Mutating a helical minibinder against LolA

The target was the outer membrane lipoprotein carrier protein LolA, from a marine metagenome: MLIAVCFPTSAATELQDKIFSKAKETKSMTSVFIQKRQLSILPLPLISKGIFNYHHETGIVWETQEPIQSRIIISKEGIQTEDKFASTKTEGSSQLSEILLSLFSGDSVTLETYFSIRAKGDANQWNLLLKPKNNLMAAQVASISIKGRESVESLYIVESNGDYSNLEFSSSRINRLSDKF

The starting binder had 64 residues: SLYQFRLALGQDNPAILEFYLKKLQKAVDNIDDDDDFADELKKYAKKFKDYVEDDKKKYEAMQQ

The site combined a hydrophobic core with polar edges. The binder's first helix lay against target Leu96, Leu100 and Ile157, and the following loop met target Gln35 and Arg37. The second helix covered target Pro67 and Ile68, while the third reached the target loop from Leu39 to Pro43 and, farther along, target Thr81 and Thr88.

All structures and outcomes here were computed, and none was confirmed by experiment. Each round mutated the best design so far, called the reference, and was compared with it.

Round 1, I16N+M62Q, scored below the starting design. Binder Ile16 had touched target Thr64 and Pro67, but asparagine kept only Pro67, and binder Gln62 lost methionine's contact with target Thr90. Both mutations traded nonpolar packing for an amide, so either could have been responsible.

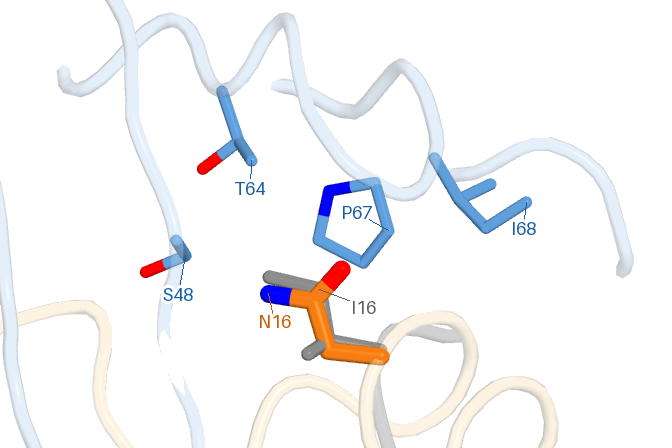
I16N near target Thr64 and Pro67, with the old side chain gray, the new one orange and target residues blue. These views use one predicted model apiece and draw its polar contacts as dashes; only those that persist from model to model count as bonds in the text.

In round 2, Y44L was predicted to bind worse. The binder's tyrosine had spanned target Ile41, Leu42 and Pro43, whereas leucine missed Ile41. A broad ring probably covered this hydrophobic loop more fully.

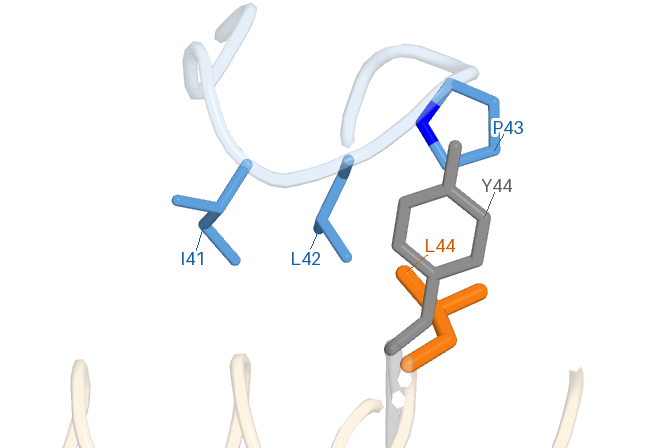
Y44L beside target Ile41, Leu42 and Pro43.

Round 3 tried F19Y+Y51P and scored far below the reference. The binder could not be placed reliably, leaving its new contacts unknown. Its Tyr51 had hydrogen-bonded to target Arg37 and rested on target Leu39 and Ile41. Proline lacks both the aromatic ring and the hydroxyl and tends to break helices, making it the likelier cause.

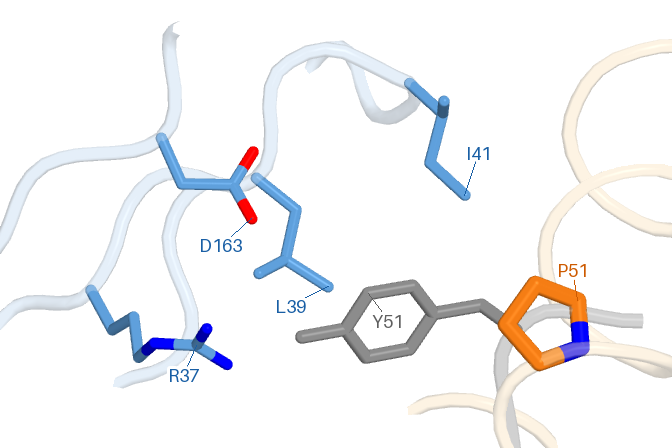
Y51P with target Arg37, Leu39 and Ile41.

Q11M+Y20F+M62L, in round 4, scored above the reference and replaced it. Binder Met11 lay against target Arg37 and Ser165, giving up glutamine's hydrogen bond to the serine. Binder Phe20 retained target Leu46 and Pro67 without tyrosine's bond to the target Ile47 backbone, and binder Leu62 still met target Thr90. Burying polar groups costs hydration, so those bonds may have been worth little, although no mutation could be credited alone.

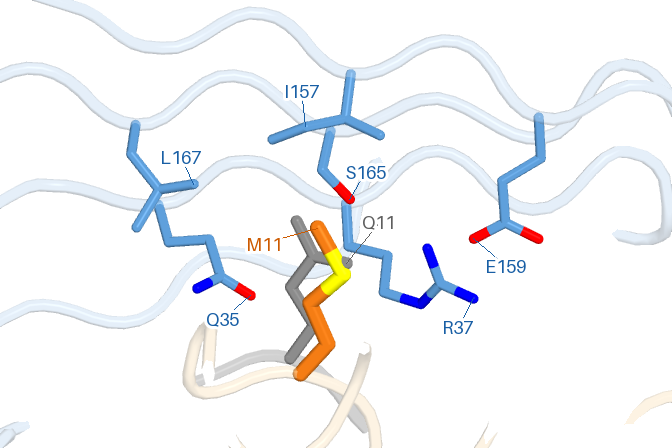
Q11M among target Gln35, Arg37, Ile157 and Ser165.

Round 5, L2G+F19Y, scored about level with the new reference and was not kept. Binder Gly2 replaced leucine's packing against target Gln140 with a backbone hydrogen bond. Binder Tyr19 covered target Pro67 and Ile68, as phenylalanine had.

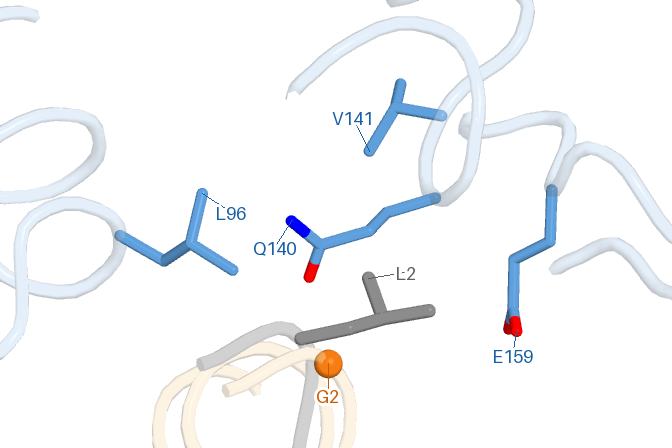
L2G near target Leu96 and Gln140.

S1D left predicted binding essentially unchanged in round 6 and was set aside. Serine and aspartate alike only grazed target Leu96, so the added charge at the binder's tip apparently had little to act on.

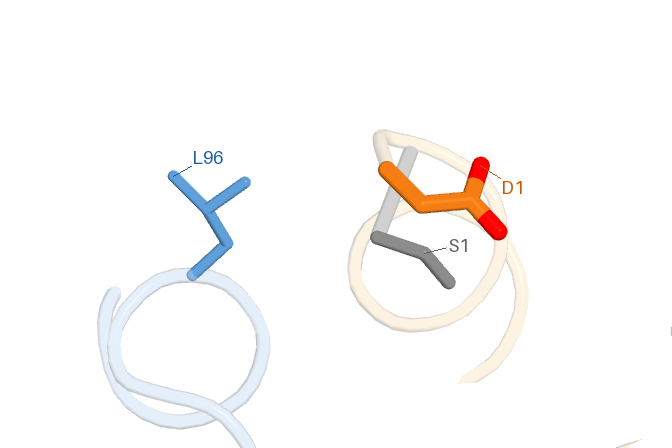
S1D beside target Leu96.

Round 7 combined F19Y+K47A and roughly tied with the reference, which stayed. The binder's ring at position 19 again kept its partners. Binder Ala47 still reached target Ile41, suggesting that lysine's long, charged side chain was dispensable.

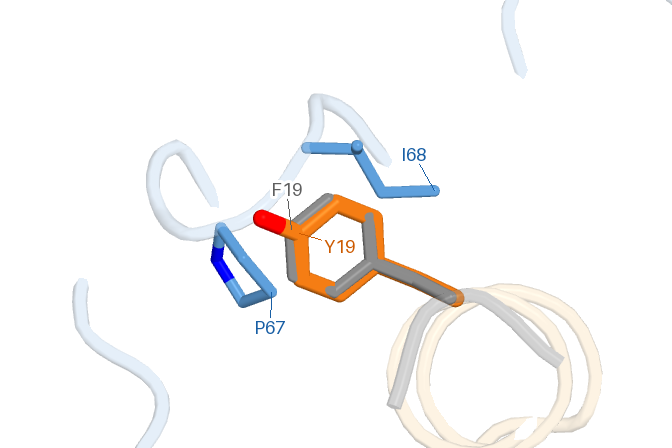
F19Y against target Pro67 and Ile68.

In round 8, F19Y+D55A was predicted to bind better, and both mutations were carried forward. Binder Tyr19 stayed on target Pro67 and Ile68, and position 55 had no stable target contact before or after, so the contacts did not explain the gain. The earlier ties involving F19Y pointed tentatively to D55A, perhaps because alanine favors a helix more than aspartate does.

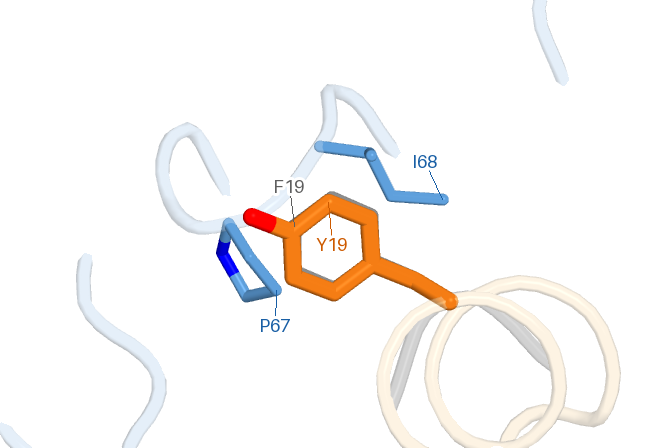
F19Y with target Pro67 and Ile68.

D12S+Q63G scored below this reference in round 9. Binder Ser12 could not maintain aspartate's salt bridge to target Arg37, and binder Gly63 gave up glutamine's hydrogen bond and packing with target Thr88. Either loss might have accounted for the decline.

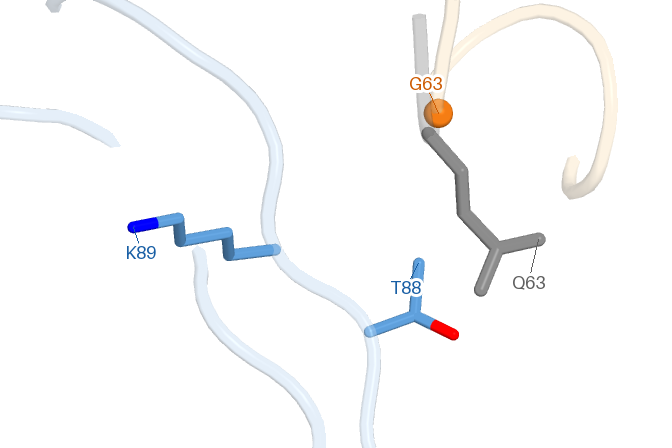
Q63G near target Thr88 and Lys89.

Round 10, D12E+F48L+L62F, was predicted to bind far worse. Binder Glu12 preserved the salt bridge. However, binder Phe48 had contacted target Leu39, Ile41, Leu42 and Leu46, and leucine reached only Leu42. Binder Phe62 also left target Thr90. Uncovering the hydrophobic patch was a plausible cause, though it was not isolated.

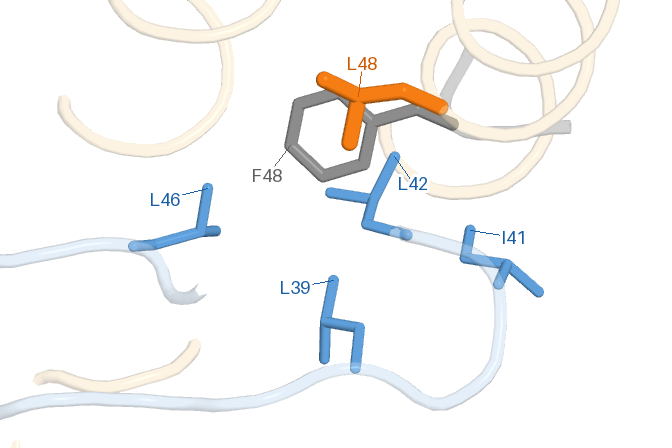
F48L among target Leu39, Ile41, Leu42 and Leu46.

With D12I+L62M, round 11 fell far below the reference. Binder Ile12 touched target Arg37 but could not pair with its charge, and binder Met62 found no lasting partner. The backbone hydrogen bond from binder Ala8 to target Trp62 also disappeared, suggesting that the disturbance spread into the first helix.

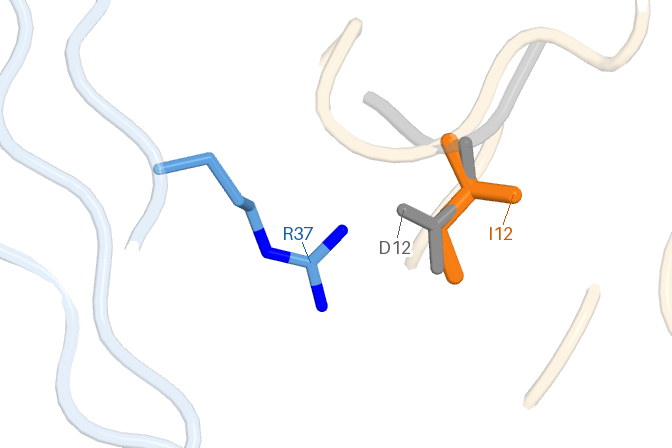
D12I beside target Arg37.

Round 12 introduced L7N+Y19I, and predicted binding was much worse. Binder Leu7 had nestled against target Ile72, Ile79 and Thr81, which asparagine hardly reached. Binder Ile19 retained target Pro67 and Ile68, so the likelier problem was a polar amide facing a largely nonpolar surface.

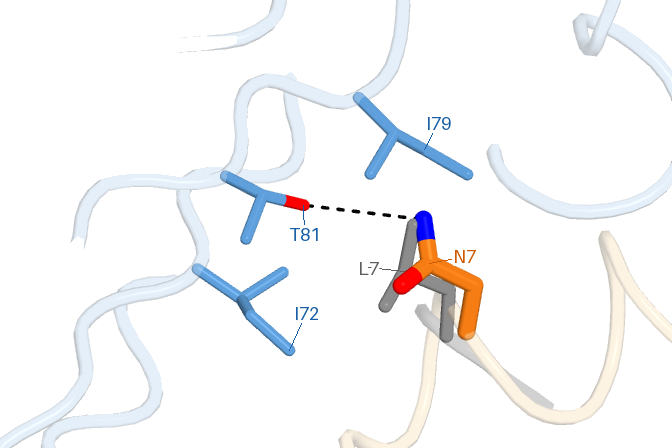
L7N near target Ile72, Ile79 and Thr81.

Y19F+F48V+Y59M scored below the reference in round 13. Binder Phe19 kept the same partners, but binder Val48, like leucine earlier, held only target Leu42. Binder Met59 lost tyrosine's hydrogen bonds to target Thr81 and Thr88. The result fitted a need for a large ring at position 48 without proving it.

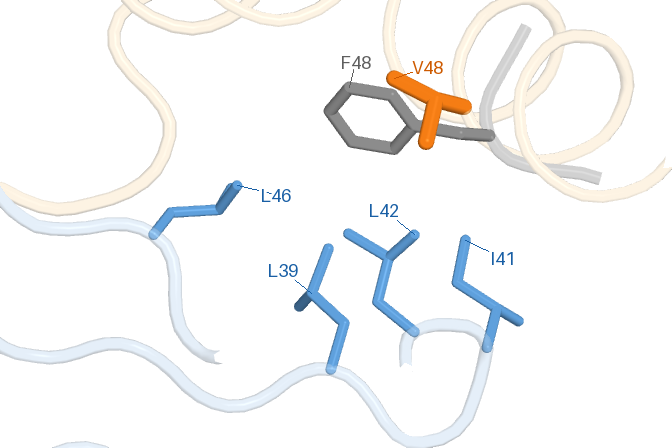
F48V with target Leu39, Ile41, Leu42 and Leu46.

Round 14, L9A, scored above the reference and took its place. Binder Ala9 kept the backbone hydrogen bond to target Gln35 and the contact with target Leu100, while releasing target Ile157. Binder Met11 then picked up that isoleucine, and binder Phe5 gained target Leu100. The smaller side chain may have let its neighbors settle closer, outweighing packing lost at target Thr88 and Thr90.

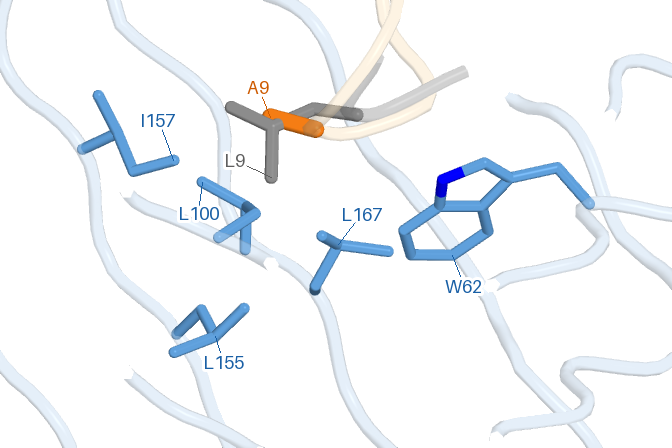
L9A among target Trp62, Leu100 and Ile157.

In round 15, Y59N made no appreciable difference to predicted binding and was not adopted. Binder Asn59 kept the hydrogen bond to target Thr81 without the ring's packing, while binder Leu7 gained contact with that threonine. A small polar group seemed sufficient here.

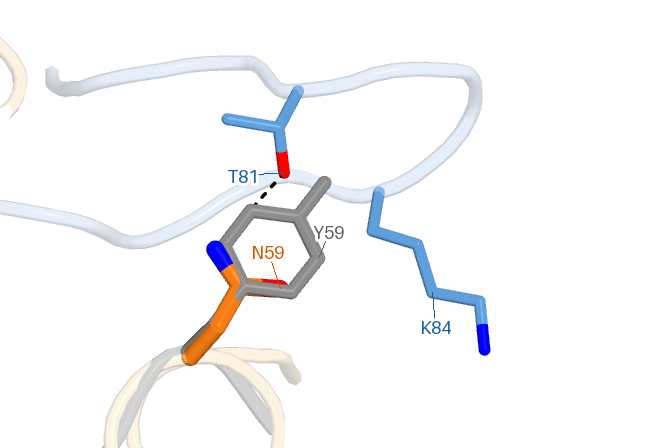
Y59N near target Thr81 and Lys84.

G10V, in round 16, was predicted to bind far worse. Binder Gly10 had only brushed target Gln35 and Trp62. Valine pressed against the tryptophan, but the binder shifted: its Gln4 and Leu7 lost target Ile79, and its Phe5 lost target Leu100. This turn probably needed glycine's small size or backbone freedom.

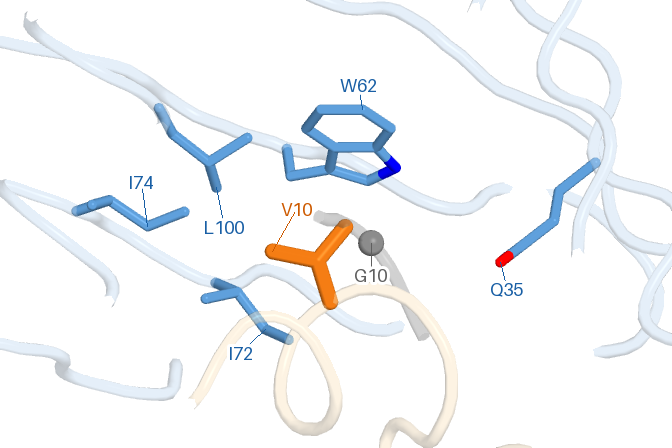
G10V beside target Gln35, Trp62 and Leu100.

Round 17, S1V+Q4E+Y19L, scored below the reference. Binder Val1 gained packing with target Leu96, and binder Leu19 kept target Pro67 and Ile68. Binder Glu4, however, lost glutamine's close contacts with target Ile79 and Ser93. Placing a charge beside that isoleucine may have been costly, as may removing the ring at position 19.

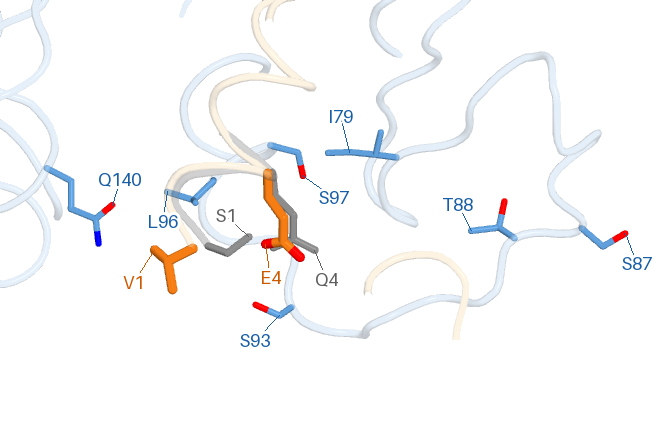
Q4E and S1V near target Ile79, Ser93 and Leu96.

The best design came from round 14 and carried L9A+Q11M+F19Y+Y20F+D55A+M62L. It had a confidently modelled interface and was predicted to bind far better than the start.

Its sequence was: SLYQFRLAAGMDNPAILEYFLKKLQKAVDNIDDDDDFADELKKYAKKFKDYVEDAKKKYEALQQ

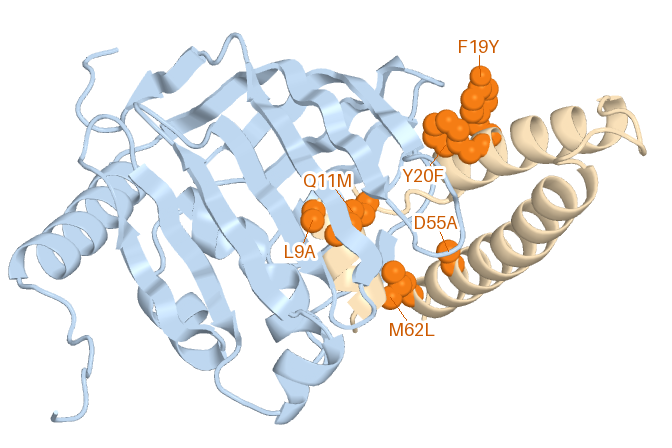
The final complex, with the target pale blue, the binder pale orange and side chains that differ from the start as orange spheres.

At the hydrophobic core, the predictions favored a binder with bulky nonpolar Phe5 and Leu7, followed by small Ala9 and Gly10, with Met11 reaching target Ile157. Backbone hydrogen bonds to target Trp62 and Gln35 accompanied this packing, as did salt bridges from binder Asp12 to target Arg37 and from binder Arg6 to target Glu159. Binder Phe5 and Arg6 were never varied, so their roles rested on contacts alone.

Around that core, the predictions favored aromatic binder residues at 19 and 20 over target Pro67, and at 44, 48 and 51 along the target's Leu39 to Leu46 stretch. Binder positions 1, 2, 47 and 59 tolerated some change. The changes to avoid, several inferred from combined mutations, were bulk at 10, a polar side chain at 7 or 16, loss of the acid at 12, smaller aliphatic residues at 44 or 48, and proline within the third helix.